# Editing an antibody against a Sphingopyxis nuclease

The target is a nuclease from Sphingopyxis, possibly a single domain of it: MRDSVEAQRSDCSRIVVHDGDTFRCGGMKVRLVAASGPVDAPEFDTSPRCEADRDGWCDQDLAERARNWLDDMLSGGPVQLNCTGSDRYGRALCRASVNGRDAGDALVAEGFAKIEDRWR

The starting binder is an antibody Fv: VH: EVQLVESGGGLVQPGGSLRLSCAASGFTISSYAMHWVRQAPGKGLEWVAATYGNVNKSTYADSVKGRFTISADTSKNTAYLQMNSLRAEDTAVYYCARQSDDDTFRFDYWGQGTLVTVSS VL: DIQMTQSPSSLSASVGDRVTITCRASQSVGDELAWYQQKPGKAPKLLIYSASTLQSGVPSRFSGSRSGTDFTLTISSLQPEDFATYYCQQYWAIPTFGQGTKVEIK

A model of the two together, with the target as the first chain:
């Protein structure tokens, strides 16, 4: 009997990347998590966290590069999610991978994000 | 033709339980985020819960966490709201609503609602 | 939770009037805001999403705009079928609705 491996199905029927640490998977808003914890990416100047909170990581050019890099990565194949909680804004806290590569870890390694500092 | 039909409302005493159903037709319920939204008599709308069938994730308003459970049964194409430890302030018309599957997060279809009355 | 404050709570207007309803978010929600119309005994109906995008099938007399945390729904020339209650709803975070604005016939 021939052993068949089906292509991985994406957990996301549709992806819209908002910035380097937040995307929507179908209808669910996801906060990206790396192995060491949730990531912080640079924010656009129009981001709610930059419109109201001046001590965020507000960097328009880096935010655009981070968003585009994440978008390219998540477009590279089926997305697998592992979600273990939610933040205070209702975003699901998820590890995300494409072709065995973890997106949170990759963003940190590329310099597009850093691990959230819980003592801010 | 997309339709949502709620059922299961009625009169219940404080501390009691009810299970609401939202029967869907014209689409596959597991492909969409499904929500419950309630409206107390003479009052405004209050979001209650959502379920994201694609990643088996549910979220709740603080006012119902620990007491309500949203779920879906794909074989019956039906969403449910299990309501336990009911209180007088849970008295409302309960609507189920479908979240659109595009990159916007609007409630594009609503059921007719089912009334839940919690009274001694 | 993000609080949405609508004003006015009610208004009286005549057919043909320009009607403006305002919704203020307690913090920035970007453009992630929708407007709904609800008639008595009926479910809400989506009018506007993404702050300013008209839902398919909704008359062009409805429009939405944003200035910071302030959002506006405008009906340019009120029609008899527009007498209803209007709600804003943010979806940047856990969804929350404004308390509603009732538009009544004068």
């Amino acid at each position: 009997m021939r052993d068949s491996v089906e292509a991985q199905r994406s957990d996301c029927s549709r992806i819209v990347v908002h910035d380097g640490d937040t995307f929507r998977c179908g209808g669910m808003k996801v906060r990206l998590v790396a192995a060491s914890g949730p990531v912080d990416a640079p924010e656009f100047d129009t981001s709610p966290r930059c419109e109201a909170d001046r001590d965020g990581w507000c960097d328009q050019d880096l935010a655009e590069r981070a968003r585009n890099w994440l978008d390219d990565m998540l477009s590279g194949g089926p997305v697998q999610l592992n979600c273990t909680g939610s933040d205070r804004y209702g975003r699901a806290l998820c590890r995300a991978s494409v072709n065995g590569r973890d997106a949170g870890d990759a963003l940190v390694a590329e310099g597009f994000a850093k691990i959230e500092d819980r003592w801010r | 033709e997309v339709q949502l039909v709620e059922s299961g409302g009625g009169l219940v005493q404080p501390g009691g339980s009810l299970r609401l159903s939202c029967a869907a037709s014209g689409f596959t319920i597991s492909s969409y985020a499904m929500h419950w939204v309630r409206q107390a008599p003479g009052k405004g709308l209050e979001w209650v819960a959502a379920t994201y069938g694609n990643v088996n994730k549910s979220t709740y308003a603080d006012s119902v966490k620990g007491r309500f459970t949203i779920s879906a049964d794909t074989s019956k194409n039906t969403a449910y709201l299990q309501m336990n430890s009911l209180r007088a302030e849970d008295t409302a018309v309960y609507y189920c609503a479908r979240q659109s599957d595009d990159d916007t997060f609007r409630f594009d279809y609503w059921g007719q609602g089912t009334l839940v009355t919690v009274s001694s | 939770d993000i609080q949405m404050t609508q004003s006015p709570s009610s208004l009286s207007a005549s057919v043909g009037d320009r009607v403006t309803i305002t919704c203020r978010a307690s913090q920035s929600v970007g453009d992630e805001l929708a407007w709904y119309q609800q008639k008595p005994g009926k479910a809400p109906k989506l009018l506007i999403y993404s702050a300013s995008t008209l839902q398919s099938g909704v008359p062009s007399r409805f429009s939405g705009s944003r200035s910071g945390t302030d959002f506006t729904l405008t009906i340019s020339s009120l029609q008899p079928e527009d007498f209803a209650t209007y709600y804003c709803q943010q979806y940047w975070a856990i969804p929350t609705f404004g308390q509603g604005t009732k538009v009544e016939i004068k």

Binder residues carry H: or L: for the heavy or light chain, and target residues have no prefix. Numbering is sequential along each chain. The heavy chain starts against loop residues D11 and G27 and strand residues V16, R24 and M28. The light chain meets K29, helical P48 and E51, and the Y89 loop.

All structures and binding changes here are computed, and none is measured in the lab. Each round edits the parent, the best design so far, and is compared with it.

## Contacts at Y89, G27 and M28

Round 1. L:A93L enlarges a CDR-L3 alanine that rests against Y89. Is the variant predicted to bind worse?

Result: Yes, much worse, and the parent stays. The variant has no reliable placement on the target. There may be too little room for leucine beside Y89.

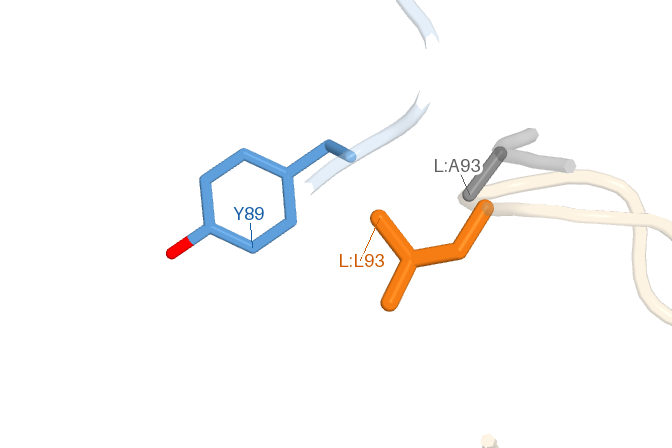
L:A93L beside Y89, with the old side chain gray, the new one orange and target residues blue. Here and below, any dashes link polar atoms that lie close in one sampled model; the text follows the consensus of the predictions, so the two can differ.

Round 2. H:Q99E changes a CDR-H3 glutamine that hydrogen-bonds to the G27 backbone. Does it weaken or strengthen the predicted grip?

Result: It weakens it and is dropped. The pose is uncertain, but glutamate lacks the amide hydrogen-bond donor and may bury a charge here.

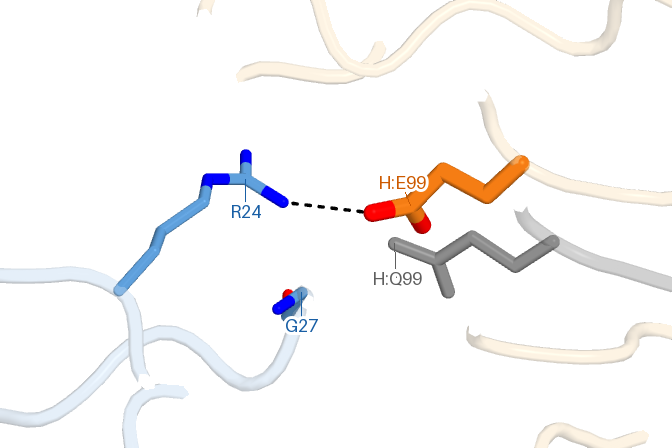
H:Q99E with R24 and G27.

Round 3. H:K57S shortens a CDR-H2 lysine lying against M28. What is the predicted verdict?

Result: Strongly unfavourable, so the parent stays. No dependable pose emerges. Small, polar serine probably cannot replace the nonpolar contact made by lysine's carbon chain.

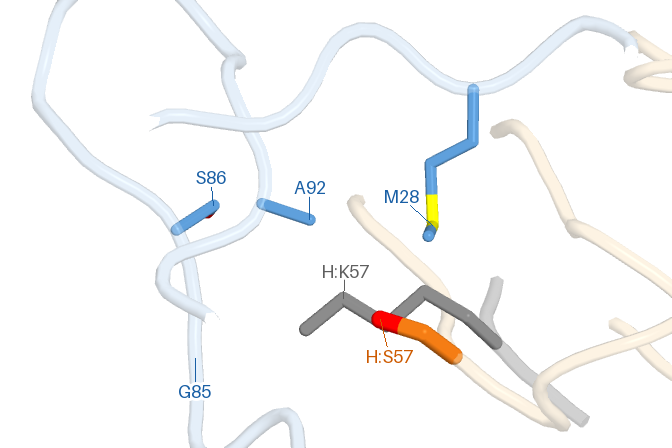
H:K57S with M28, G85, S86 and A92.

## CDR-H3, CDR-L3 and their neighbours

Round 4. H:Y52L, H:D103E, L:S28R and L:W92L come together. H:Y52 contacts G27 and M28, H:D103 meets V16, and L:S28 meets P48. L:W92 lies against P48 and Y89, and its backbone hydrogen-bonds to K29. True or false: the variant is predicted to bind less tightly.

Result: True, by a wide margin, and it is discarded. Its placement is unclear. Losing aromatic surface could matter, but no edit can be singled out.

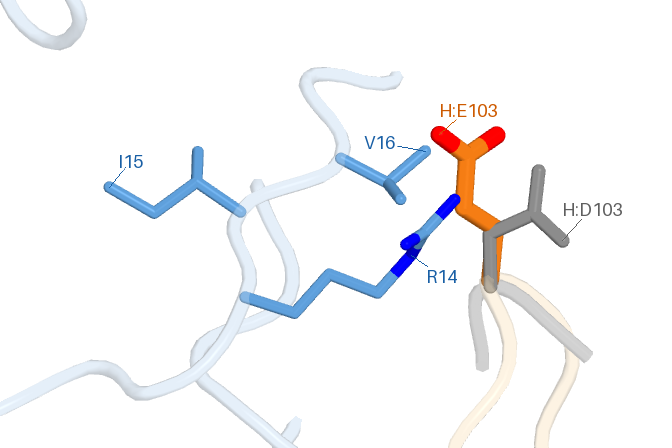
H:D103E with R14, I15 and V16, the variant laid onto the parent's pose.

Round 5. H:D102F replaces a CDR-H3 aspartate that grazes R14. Is the variant expected to bind worse?

Result: Yes, worse, and the parent stays. The pose is unresolved. Even with little direct contact, an acid may suit this arginine's surroundings better than a hydrophobic ring.

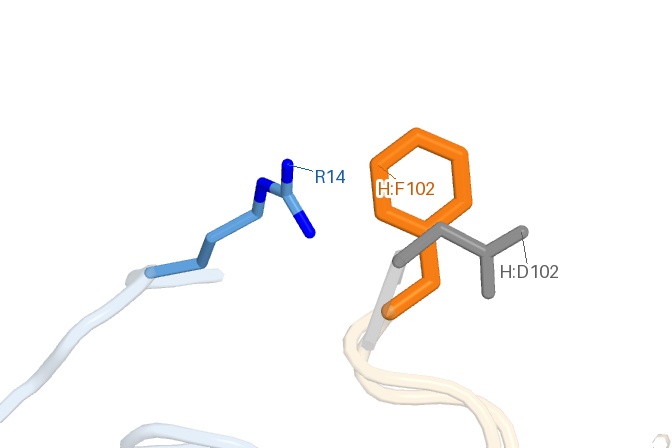
H:D102F beside R14.

Round 6. H:V55I alters a CDR-H2 contact with D11 and M28, and H:D103S one with V16. L:W92Y and L:A93L alter the pair against Y89. Do they weaken or strengthen the modelled grip?

Result: They weaken it and are dropped, with no trustworthy pose. L:A93L is a suspect from round 1, but the other effects cannot be separated.

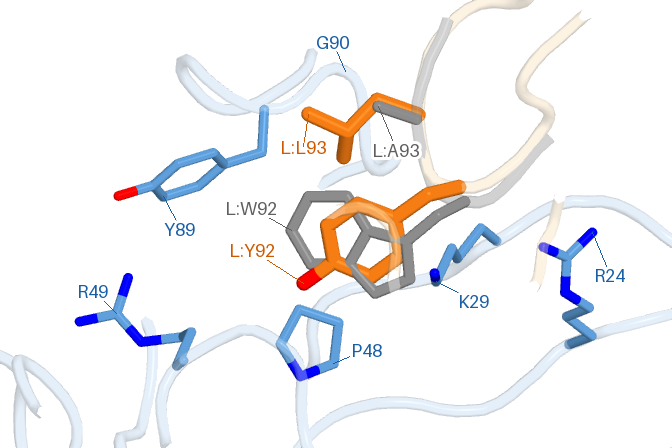
L:W92Y and L:A93L with K29, P48, Y89 and G90.

## The heavy-chain face

Round 7. H:A33L, H:N54L, H:V55L and L:W92Y come together. H:A33, in CDR-H1, has no steady contact, while H:N54 hydrogen-bonds to the D11 backbone. H:V55 meets D11 and M28, and L:W92 meets K29, P48 and Y89. What is the predicted verdict?

Result: Favourable; predicted binding rises, and all four edits enter the parent. H:L33 reaches G27, H:L55 contacts D11 and L81, and H:L54 only brushes D11 and S13. L:Y92 keeps the backbone bond to K29 and the Y89 contact.

Nearby, H:S31 and H:Y52 gain hydrogen bonds to S13, and H:Y52 moves from G27 to C25. H:Q99 loses its bond to G27. Added hydrophobic contact may explain the gain, though the credit belongs to the whole set.

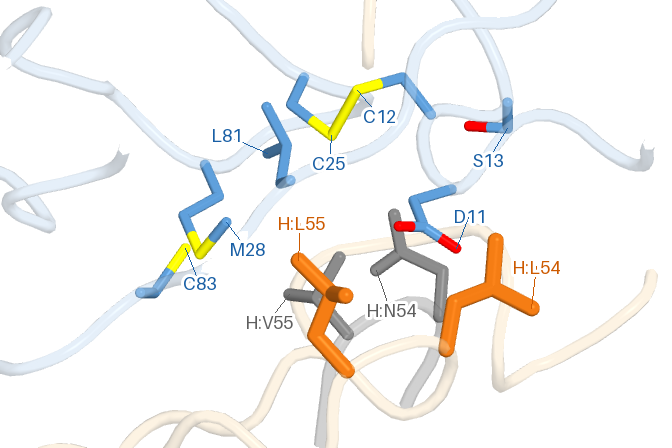
H:V55L and H:N54L with D11, S13, M28 and L81.

Round 8. H:L55Y puts a ring in place of the leucine against D11 and L81. True or false: the variant is predicted to bind less tightly.

Result: True, far less tightly, and the parent stays. No credible pose is found. A spot that accepts valine or leucine may be too cramped for tyrosine.

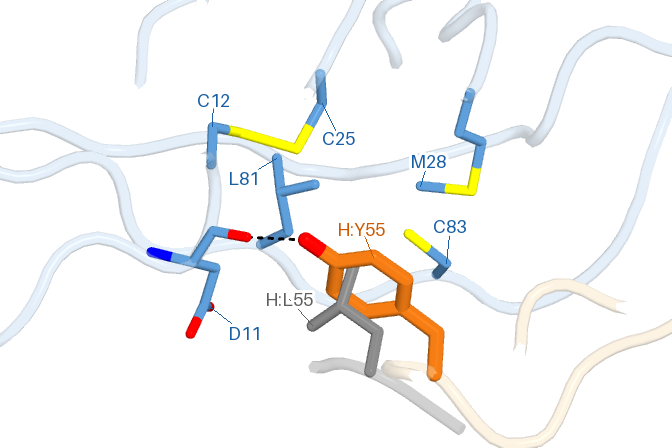
H:L55Y with D11, C25, L81 and C83.

Round 9. H:T59Y enlarges a CDR-H2 threonine at the fringe of S86. Is the variant predicted to bind worse?

Result: No, about equally, and the edit is not kept. The tyrosine contacts M28 and G90 and hydrogen-bonds to the G90 backbone. H:K57 gains a bond to the G85 backbone, and H:F105 reaches G27. These extra contacts bring no clear predicted benefit.

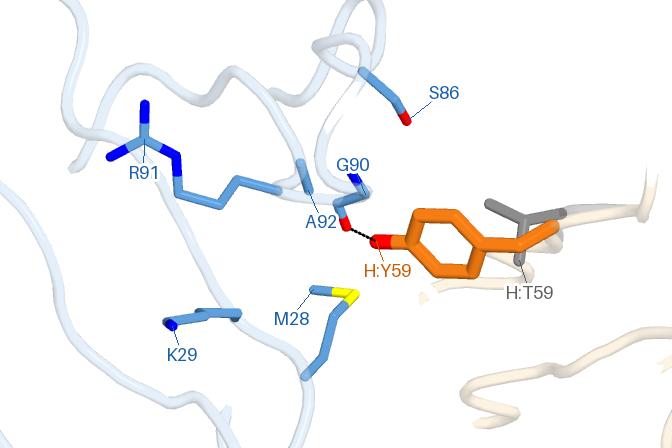
H:T59Y with M28, S86 and G90.

Round 10. H:S100T adds a methyl group to a CDR-H3 serine that skims G27. Does it weaken or strengthen the predicted grip?

Result: It strengthens it and joins the parent. Threonine still only skims G27. H:K57 gains a bond to the G85 backbone, but that also appeared in round 9, so the contacts do not explain the gain. The branched side chain might steady the loop.

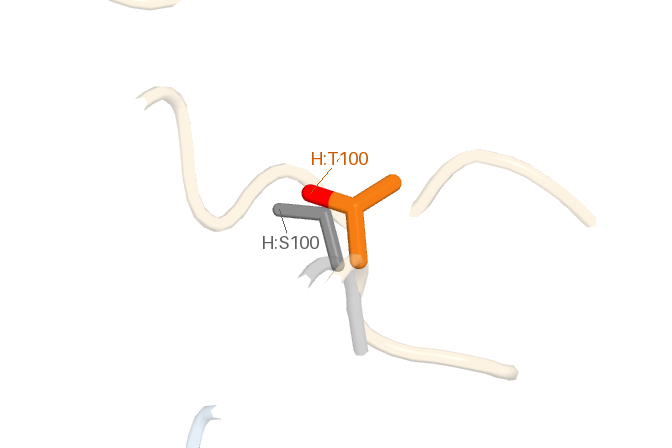
H:S100T, with no target residue close enough to be drawn.

## Around K29 and CDR-H2

Round 11. H:Y52N, H:F105Q, L:S28A and L:Y92T come together. H:Y52 bonds to S13 and contacts C25, G26 and M28, while H:F105 covers V16, H18, R24 and G27. L:S28 meets P48, and the L:Y92 backbone bonds to K29. What is the predicted verdict?

Result: Strongly unfavourable, and the set is dropped. The pose is indeterminate. Swapping aromatic rings for smaller polar groups probably strips away packing, though individual effects are unknown.

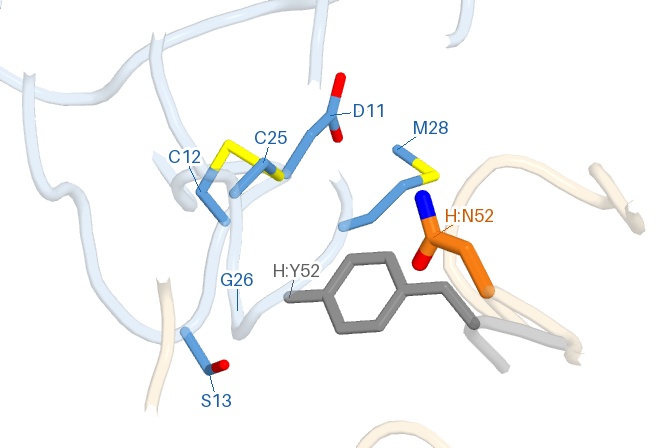
H:Y52N with S13, C25, G26 and M28, the variant laid onto the parent's pose.

Round 12. L:Y92K changes the tyrosine whose backbone bonds to K29. True or false: the variant is expected to bind less tightly.

Result: True, far less tightly, so the parent stays. The variant cannot be placed reliably. Lysine gives up the ring and might also be repelled by R24 and K29.

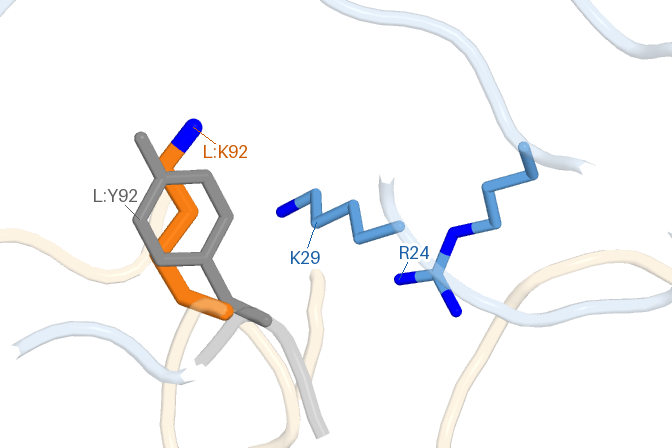
L:Y92K with R24 and K29, the variant laid onto the parent's pose.

Round 13. H:L55D and L:A93L change contacts with D11 and L81 and with Y89, respectively. With them come H:T59L, at the edge of S86 and G90, and H:D102Q, at the edge of R14 and V16. Is the variant predicted to bind worse?

Result: Yes, much worse, and it is discarded. No firm pose emerges. An acid beside D11 and L81 seems ill-suited, and L:A93L fared badly alone, but the blame cannot be divided.

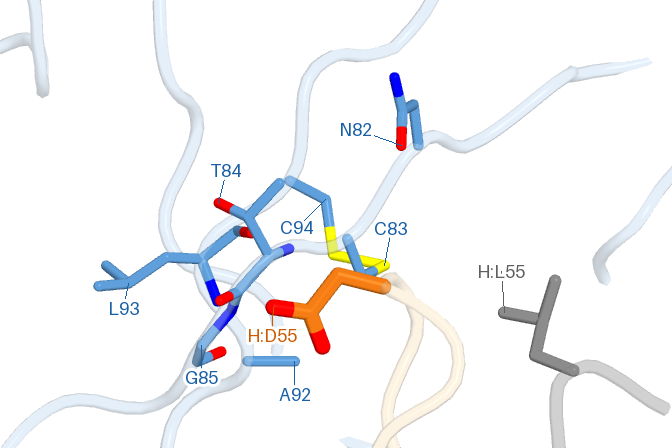
H:L55D with C83, G85 and A92, the variant laid onto the parent's pose.

Round 14. L:Y92E puts an acid in place of the tyrosine whose backbone bonds to K29. Does it weaken or strengthen the modelled grip?

Result: It weakens it greatly, and the parent stays. Glutamate keeps the backbone bond and adds a salt bridge to K29, while H:F105 loses contact with H18. Since both charges fare badly here, the ring's shape or bulk probably matters more than charge pairing.

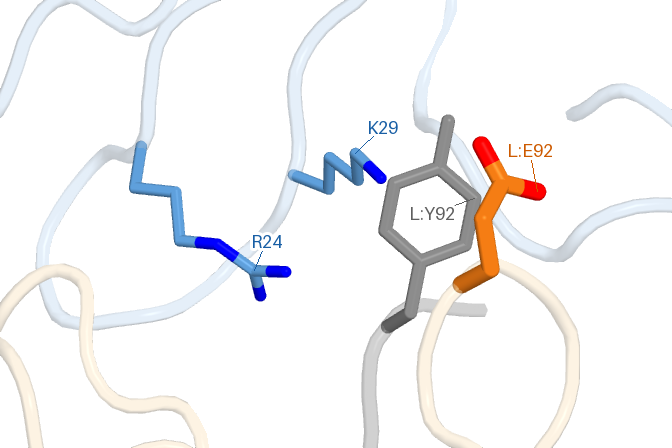
L:Y92E with R24 and K29.

## The G85 strand and the arginine patch

Round 15. H:L33Y, H:K57Y, H:T100F and L:I94Y each introduce a ring. H:L33 contacts G27 and M28, and H:T100 grazes G27. H:K57 meets M28 and A92 and bonds to G85 and S86. L:I94 lies against Y89 and G90, pairing backbones with Y89. What is the predicted verdict?

Result: Strongly unfavourable, and none is kept. The pose is uncertain. Crowding is plausible, but it cannot be traced to one ring.

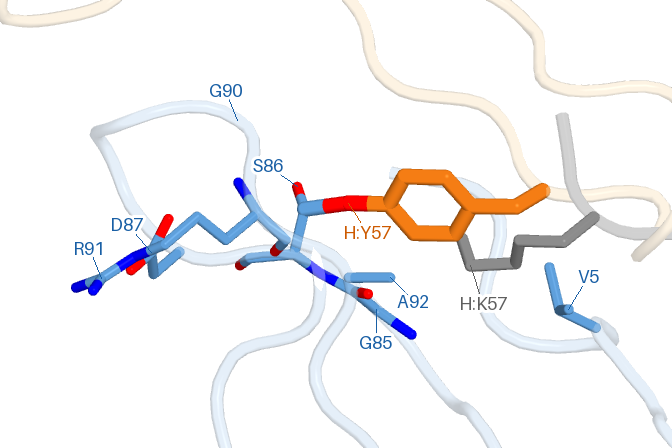
H:K57Y with G85, S86, G90 and A92.

Round 16. H:D101Y, H:D102E, H:F105E and L:E32D come together. H:D101 contacts R14 and G26, and H:D102 brushes R14 and V16. H:F105 spans V16, H18, R24 and G27, while L:E32, in CDR-L1, now forms a salt bridge with R24. True or false: the variant is predicted to bind less tightly.

Result: True, by a large margin, and the parent stays. No settled pose appears. Rearranging the acids and losing the phenylalanine may both spoil the fit to the arginines, but neither is tested separately.

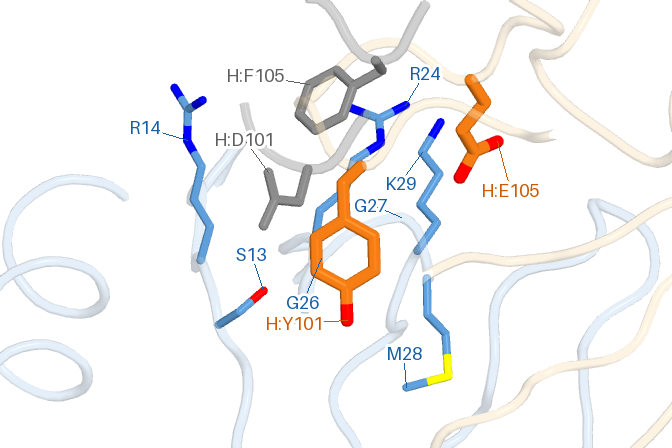
H:D101Y and H:F105E with R14, R24, G26 and G27.

Round 17. H:K57V shortens the lysine that contacts M28 and A92 and hydrogen-bonds to S86 and the G85 backbone. Is the variant predicted to bind worse?

Result: No, better, and the edit is kept. Valine sits against C83 and A92, H:L55 gains contacts with C25 and C83, and H:Y52 bonds to the C25 backbone. The lysine's hydrogen bonds go, as do the bonds from H:S31 to S13 and H:Y52 to its backbone, and the H:L33 contact with G27.

Compact hydrophobic packing appears to outweigh these losses. That would also fit the poor showing of polar serine, although it was tried in an earlier parent.

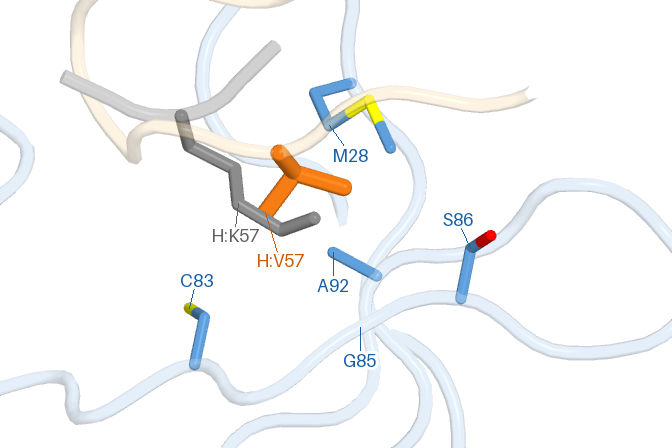
H:K57V with M28, C83, G85, S86 and A92.

## What the target wants

The best design carries H:A33L, H:N54L, H:V55L, H:K57V, H:S100T and L:W92Y. It is predicted to bind far better than the start, with a confidently modelled interface.

Its sequence is: VH: EVQLVESGGGLVQPGGSLRLSCAASGFTISSYLMHWVRQAPGKGLEWVAATYGLLNVSTYADSVKGRFTISADTSKNTAYLQMNSLRAEDTAVYYCARQTDDDTFRFDYWGQGTLVTVSS VL: DIQMTQSPSSLSASVGDRVTITCRASQSVGDELAWYQQKPGKAPKLLIYSASTLQSGVPSRFSGSRSGTDFTLTISSLQPEDFATYYCQQYYAIPTFGQGTKVEIK

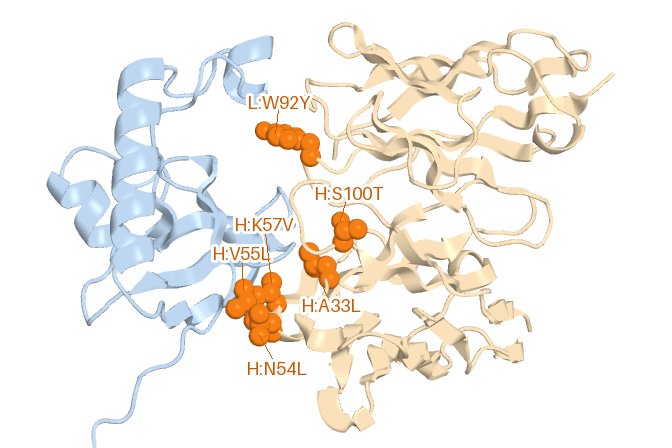
The final complex, with the target pale blue, the binder pale orange and side chains that differ from the start as orange spheres.

The predictions favour medium-sized aliphatic side chains on the patch formed by C25, M28, L81, C83 and A92. H:L33, H:L55 and H:V57 cover it alongside the H:Y52 ring, though only the valine's benefit is isolated.

They favour a neutral amide at H:99, which again bonds to the G27 backbone in the final model, and threonine over serine at H:100. The basic rim is matched by acids: H:D101 pairs with R14, H:D103 with R24 and L:E32 with K29. H:F105 lies against R24 and K29, and framework residue L:R66 pairs with E51. These contacts are seen in the model but not tested singly.

At P48 and Y89, the predictions favour an aromatic L:92 beside a small L:93, with backbone bonds from L:92 to K29 and from L:I94 to Y89. They argue against either charge at L:92, leucine at L:93, tyrosine at H:55, serine at H:57, glutamate at H:99 and phenylalanine at H:102. An added hydrogen bond or salt bridge does not by itself raise predicted binding.